# Side-chain replacements in a minibinder against a MarR family regulator

The target was a MarR family DNA-binding transcriptional regulator from Marinobacterium.

Target sequence: MTDDKVSAAENEQINFGVLDCLLGYKLRRAQMVFFDSFSAACSDLGISPGLFGVLVVVKENPGLTQTAVAKALGNDRSAMVAVVDRLESMELIERRPSKKDRRSYALYMTPHGKTFFNGLLERVRAHEDELCQYLESGEKKQLLDMLDRFPR

Starting binder sequence: DEARVERQFNAAFFNYERNYQIAAALKGSGQDPRAYERAADALIREARRLQRLLRRLKRERRRRTGEPPPR

A model of the two together, with the target as the first chain:
């Protein structure tokens, strides 16, 4: 019998024990890796993961109110105000009067926003491809399907 | 100096998002999120202040240049 266990006890490596078997722990660590990679890939465009999420929801759901977008994404209301103001100042989205609710504005992506989004999406896909290179073919889709089974 | 203020906003907001996500993860696992919640609160206040400054600067530039307001 080798003394590998004795050698491991003499190392200063961290033993994570049960944490290595917990999905919540693993997902938290993976989330931070993806967040940091996204931010590095898109920082010169001034787009964070949160701003990107809002852009996607507005693109796919023209005419939603700011409140509806915030609810869909689980965004804090105060942060959502800053995001919408920022995206409008970048001319990526615009507010239009809502015919259904006169106290609110409907959000739409501008023509400039659509062109900008195409370039942004290429960067987002590239960052994910780089991180997912450690997965075998089909594993990304399997992981996405499994994650979709958890309650919202 | 709109560009500098934009970079300051981006930094504040990126850090807000990071701290907010860490706080939510700690809370969900029964750990103490309070330091990260406090940091996130300060960062969103700074980001909102910077966005208000950006709006003011853009309005002043438009007035000096005669540009019509955006649609």
């Amino acid at each position: 019998m080798t003394d590998d266990k004795v050698s491991a006890a003499e190392n200063e490596q961290i033993n994570f024990g049960v944490l290595d078997c917990l999905l919540g722990y693993k997902l938290r660590r993976a989330q931070m890796v993806f967040f940091d990679s996204f931010s590095a890939a898109c920082s010169d465009l001034g787009i964070s993961p949160g701003l990107f999420g809002v852009l996607v929801v507005v693109k796919e759901n023209p005419g939603l109110t700011q409140t509806a977008v915030a609810k869909a994404l689980g965004n804090d209301r105060s942060a959502m105000v800053a995001v919408v103001d920022r995206l409008e100042s970048m001319e990526l989205i615009e507010r239009r009067p809502s015919k259904k609710d006169r106290r609110s504005y409907a959000l739409y992506m501008t023509p400039h926003g659509k062109t900008f989004f195409n370039g942004l999406l290429e960067r987002v896909r590239a960052h994910e491809d780089e991180l997912c290179q450690y997965l075998e073919s089909g594993e990304k889709k399997q992981l996405l399907d499994m994650l979709d089974r958890f309650p919202r | 100096d709109e560009a500098r203020v934009e970079r300051q906003f981006n930094a504040a907001f990126f850090n807000y998002e990071r701290n907010y996500q860490i706080a939510a993860a700690l809370k969900g696992s029964g750990q103490d999120p309070r330091a990260y919640e406090r940091a996130a609160d300060a960062l969103i206040r700074e980001a909102r202040r910077l966005q208000r400054l950006l709006r003011r600067l853009k309005r002043e530039r438009r007035r000096r240049t005669g540009e019509p307001p955006p649609r």

All structures and binding outcomes here were computed by a predictive model, and none was measured experimentally.

## Y20Q + Q21M

Y20Q + Q21M gave a better predicted binder than the starting design. On the binder's first helix, Q21 had hydrogen-bonded to target Q31 and rested against target F35. Methionine gave up that bond and lay across target Q31, M32 and F35, a largely nonpolar patch that plausibly suited its flexible, hydrophobic chain.

Binder position 20 stayed peripheral, with tyrosine grazing target G74 and glutamine grazing target D76. The contacts thus pointed toward Q21M, although neither replacement was tested alone. Both were kept, and this variant became the parent.

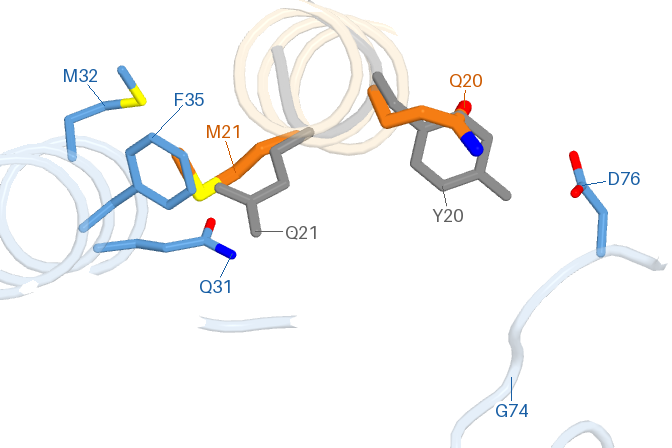
Y20Q + Q21M near target Q31, M32, F35, G74 and D76, with old side chains gray, new ones orange and target residues blue. These views use one predicted model apiece and draw its polar contacts as dashes; the text goes by what most predictions agree on, which may be fewer bonds.

## R18D + I22A

By the score, R18D + I22A was far inferior to the parent. Binder R18 had stretched over target M32 and F35 to form a salt bridge with target D36, while binder I22 covered target M32. The variant could not be placed reliably on the target, so its contacts were unknown. Aspartate may have turned attraction to target D36 into repulsion, and both shorter side chains probably gave up nonpolar contact.

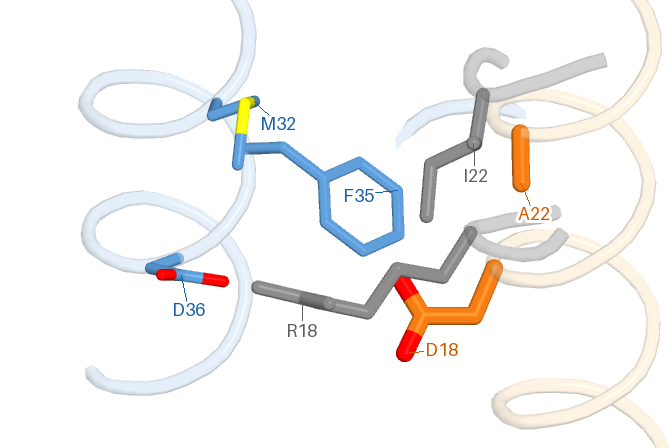
R18D + I22A beside target M32, F35 and D36.

## F9V + R18Y

F9V + R18Y was a poorer predicted binder and was set aside. Valine still met target R86, as phenylalanine had. Binder Y18 retained contact with target F35 but lost target M32 and the salt bridge to target D36, suggesting that a neutral ring could do only part of arginine's job.

Elsewhere, binder N10 gained a hydrogen bond to target R86 and binder F13 reached target A82 and R86, while binder R55 lost its salt bridge with target D85.

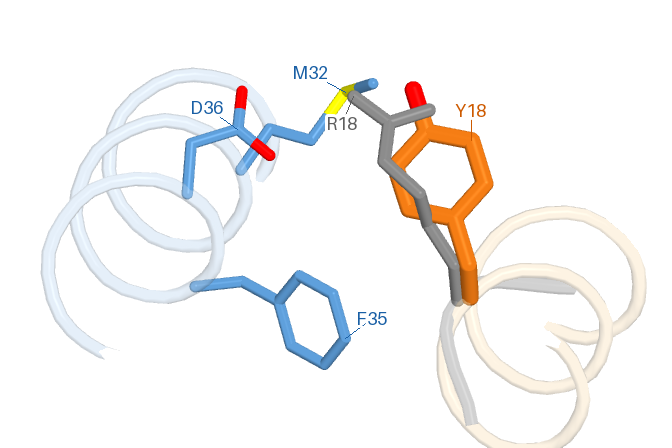
R18Y with target M32, F35 and D36.

## L26H + Q51N

The variant L26H + Q51N was superior by the score. On the binder's second helix, Q51 had hydrogen-bonded to target S89 and the backbone of target D85. Asparagine, one methylene shorter, bonded to the backbone of target A82 instead, while staying against target D85 and R86. Binder K58 also came to rest on target S89.

Binder L26 had only brushed target R28, and histidine found no lasting partner. A closer fit around position 51 was the likelier explanation, though an unproven one. Both replacements passed into the new parent.

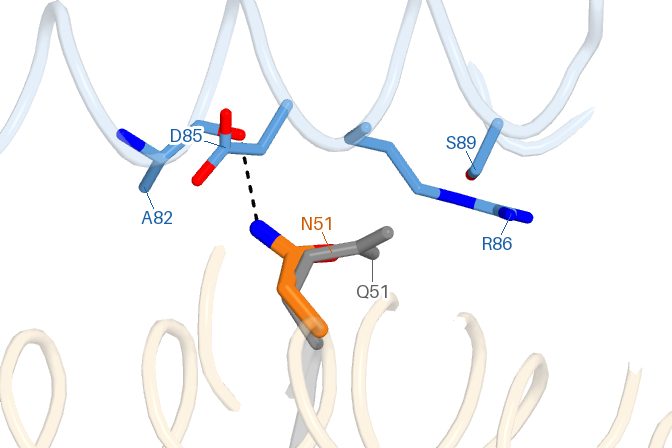
Q51N among target A82, D85, R86 and S89.

## F13Y + I44S

With F13Y + I44S, the design became a much poorer predicted binder. Tyrosine kept phenylalanine's contacts with target L51 and V83, but brought a hydroxyl to a hydrophobic site. Binder I44 had leaned on target S78 and A79, whereas the small serine scarcely reached target D76 and A79.

Hydrogen bonds from binder Y16 to target D76 and from binder N51 to the target A82 backbone disappeared, as did contact between binder R48 and target V81. Either replacement could have loosened the surrounding interface, and neither was kept.

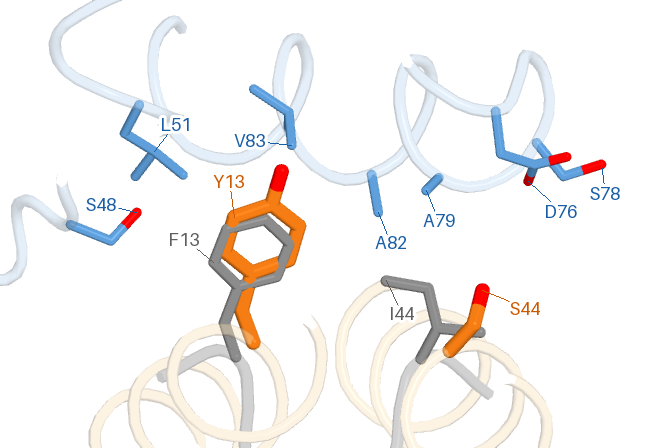
F13Y + I44S with target L51, D76, S78, A79 and V83.

## E17M + A25Y

E17M + A25Y proved greatly inferior by the score. Binder E17 had lain against target F35 and hydrogen-bonded to target S48 and the backbone of target G50. Binder A25 had sat against target R28.

No trustworthy bound arrangement emerged for this variant. Methionine presumably could not replace the carboxylate as a hydrogen-bond acceptor, and tyrosine may have been too bulky where alanine had fitted.

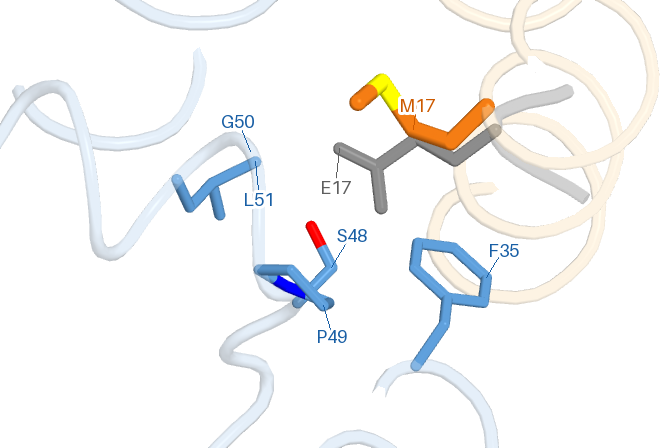
E17M beside target F35, S48, P49, G50 and L51.

## F9I + N51I

F9I + N51I made a better predicted binder. Binder I9 remained against target R86, and binder I51 remained against target D85 and R86 while giving up the bond to the target A82 backbone. Charged residues have nonpolar carbon stems, which the isoleucines may have covered well.

Binder K58 no longer rested on target S89, but binder N10 hydrogen-bonded to target R86, and binder F13 extended onto target A82 and R86. The same gains had accompanied F9V + R18Y, so a smaller branched residue at position 9 may have made room for its neighbors. The parent carried both isoleucines from here on.

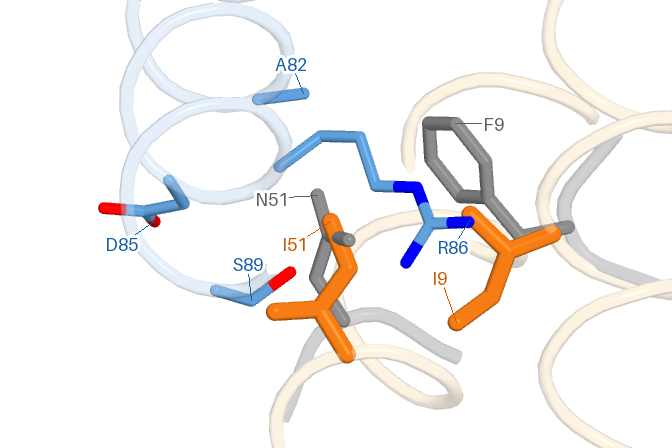
F9I + N51I around target A82, D85, R86 and S89.

## E6K + F13P

Compared with that parent, E6K + F13P was a far poorer predicted binder. Binder E6 had formed a salt bridge with target R86, and binder F13 had nestled among target L51, A82, V83 and R86.

The variant's position on the target was uncertain, but chemistry made both replacements suspect. Lysine reversed the charge facing an arginine. Proline removed the aromatic ring and, lacking a backbone amide hydrogen, probably disturbed the first helix.

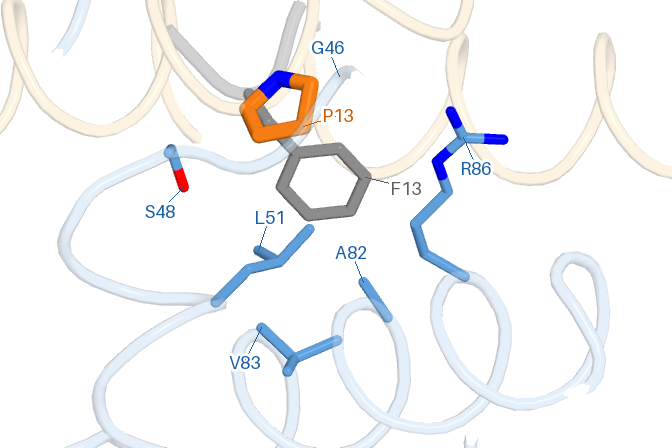
F13P with target L51, A82, V83 and R86.

## M21L + I44Q

M21L + I44Q was inferior by the score and was not retained. Leucine touched target Q31, M32 and F35 just as methionine had, so the contacts revealed no loss there. Binder Q44 exchanged isoleucine's nonpolar contacts with target A79 and A82 for contact and a hydrogen bond with target S78. Uncovering the alanines may have cost more than the bond returned.

At the binder's tail, P70 met target E91 and R71 formed a salt bridge with target E94, without rescuing the variant.

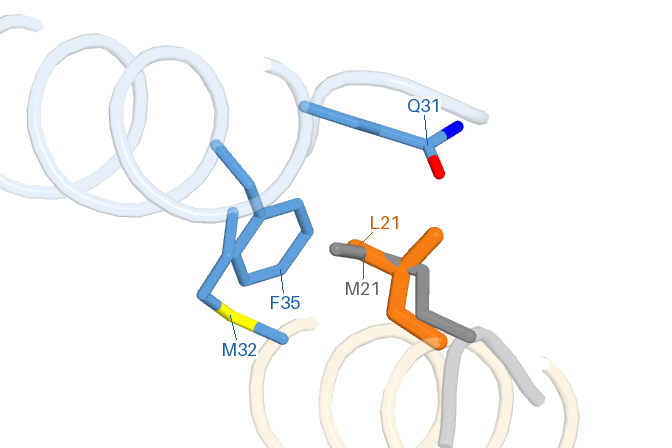
M21L against target Q31, M32 and F35.

## R55S + P70N

R55S + P70N was about level with the parent by the score, and the parent stayed in place. Binder R55 had formed salt bridges with target D85 and E88, and binder P70 had only skimmed target E91. Neither new residue held a stable contact.

The bridges may have been worth little because arginine also lay near the positive charge of target R95. Surface ion pairs compete with water, too, and often contribute less than their appearance suggests.

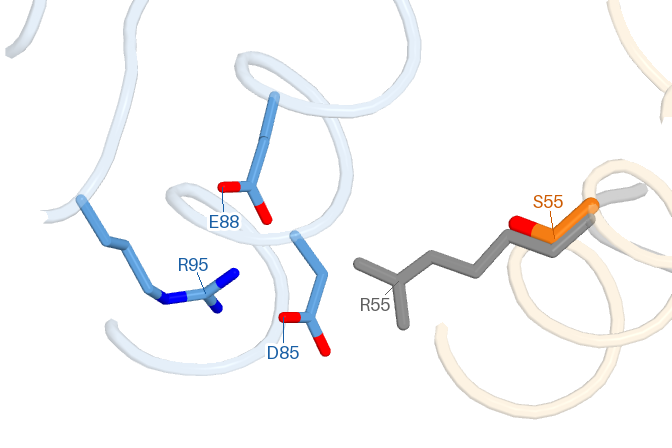
R55S near target D85, E88 and R95.

## F14Y + R48K

As a predicted binder, F14Y + R48K was comparable to the parent and did not displace it. Binder F14 had spread over target S39, S43, I47, S48 and P49. Tyrosine instead met target F35 and S39 and hydrogen-bonded to target D36. Binder K48 preserved arginine's contacts with target V81 and A82 and added a hydrogen bond to target S78. The new bonds may have offset the contact lost along the target's loop.

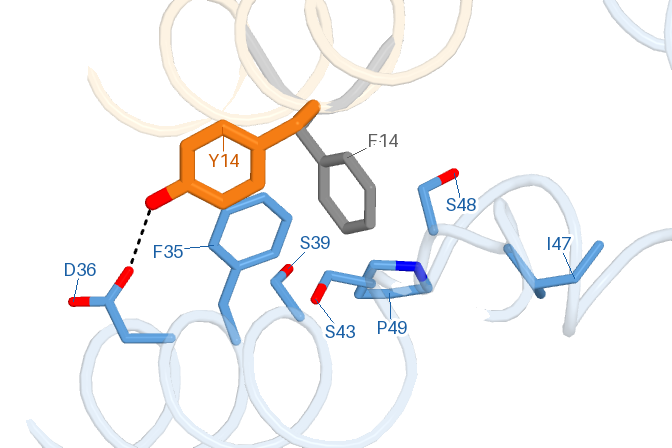
F14Y with target F35, D36, S39, S43, I47, S48 and P49.

## I9S + R48L

I9S + R48L left the design far inferior by the score. Serine hardly reached target R86, against which isoleucine had rested. Binder L48 kept target A82 but lost target V81, which the longer arginine had also covered. Both replacements thinned the contact with the same target helix, a plausible cause of the decline, although their shares could not be separated.

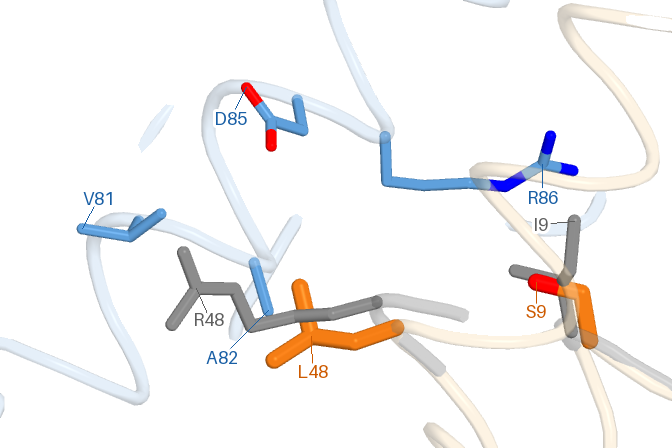
I9S + R48L along target V81, A82, D85 and R86.

## F14I + A42F

The pair F14I + A42F was roughly equal to the parent by the score and was not adopted. Binder I14 kept target S39 and S48 and gained target F35, but lost target S43, I47 and P49. The hydrogen bond from binder N10 to target R86 also vanished. Binder position 42 made no persistent contact as either alanine or phenylalanine. An aromatic ring therefore appeared dispensable at position 14.

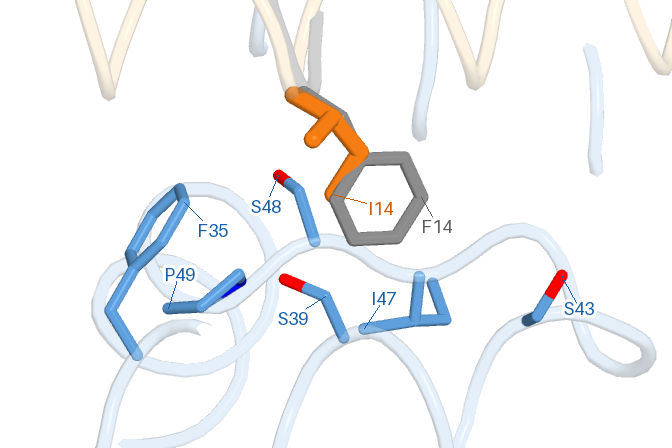
F14I beside target F35, S39, S43, I47, S48 and P49.

## F14Q + I44E

F14Q + I44E yielded a poorer predicted binder. Glutamine hydrogen-bonded to target S39, but covered only target S39 and S48 out of phenylalanine's broader footprint. Binder E44 touched target S78 and A79 and hydrogen-bonded to the serine, yet lost target A82 and brought a negative charge close to target D76.

Repulsion may have added to the cost of reduced nonpolar contact. Serine, glutamine and glutamate at binder position 44 had each appeared in an inferior variant, although always with another replacement.

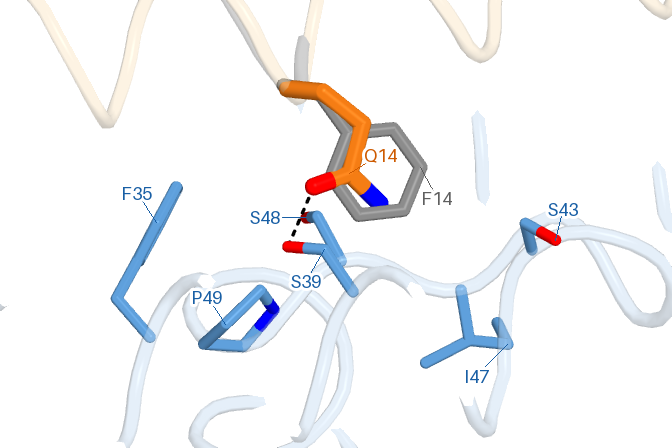
F14Q among target F35, S39, S43, I47, S48 and P49.

## R18P + M21F

By the score, R18P + M21F was inferior by a wide margin. Binder P18 still touched target F35 but could not form arginine's salt bridge with target D36. Binder F21 met only target Q31, losing methionine's contacts with target M32 and F35.

Binder F14 also parted from target P49, and binder A25 from target R28, although binder R48 gained a hydrogen bond to target S78. Losses spread along the first helix were consistent with distortion by proline, a poorly fitting ring, or both.

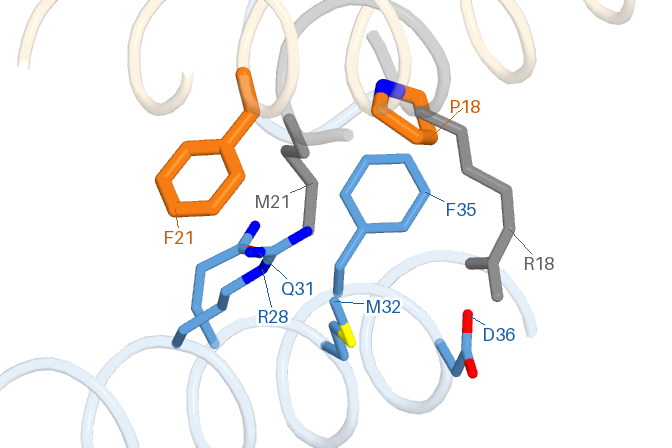
R18P + M21F with target R28, Q31, M32, F35 and D36.

## F13Y + K58Y

F13Y + K58Y was a much poorer predicted binder than the parent. Binder Y13 retained target L51, A82, V83 and R86 and even added a hydrogen bond to the target A82 backbone. Binder Y58 lost lysine's bond to the backbone of target S89 and found no stable substitute.

These contacts did not readily explain so large a drop. Both variants containing F13Y fared badly, suggesting that the hydroxyl was costly to accommodate, but that replacement was never tested alone.

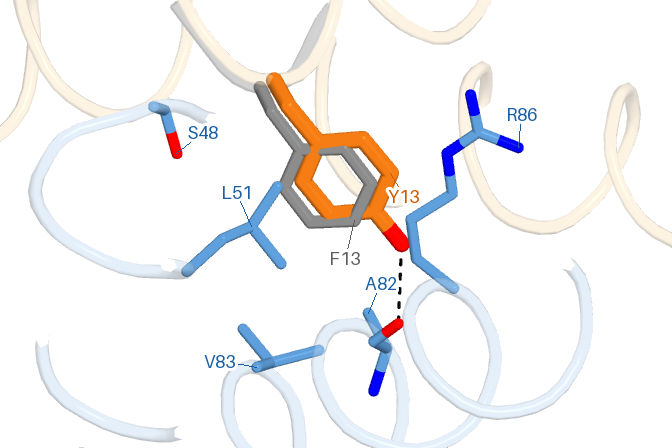
F13Y among target S48, L51, A82, V83 and R86.

## F9I + Y20Q + Q21M + L26H + Q51I

The best design overall was the parent established by F9I + N51I. Relative to the start, it carried F9I + Y20Q + Q21M + L26H + Q51I. It was a far better predicted binder, and its interface was modelled with confidence.

Final binder sequence: DEARVERQINAAFFNYERNQMIAAAHKGSGQDPRAYERAADALIREARRLIRLLRRLKRERRRRTGEPPPR

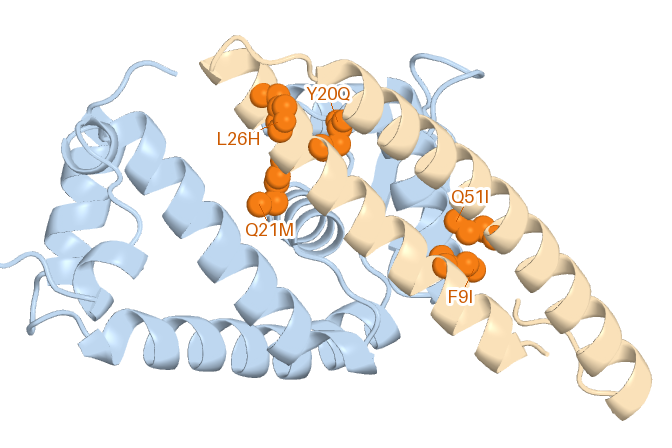
The whole final complex, with the target pale blue, the binder pale orange and side chains that differ from the start as orange spheres.

## What the predictions favored

Because replacements came in pairs, the preferences at single positions remained inferences. On the binder's first helix, the predictions favored F13 in the hydrophobic site at target L51 and V83, flexible M21 over target M32 and F35, and branched I9 against target R86. The favored polar pairings were binder E17 with target S48 and G50, binder R18 with target D36, and binder E6 with target R86. Small A25 suited the binder's approach to target R28.

On the binder's second helix, they favored nonpolar I44 over target A79 and A82, I51 against target D85 and R86, and a long arginine or lysine at position 48 reaching target V81. Binder position 14 accepted phenylalanine, tyrosine or isoleucine, and positions 42, 55 and 70 tolerated the replacements tried.

The predictions argued against proline in the first helix, charge reversal at binder positions 6 and 18, removal of the carboxylate at 17, tyrosine at 13, and polar side chains at 9 and 44, even where the new residue offered an extra hydrogen bond.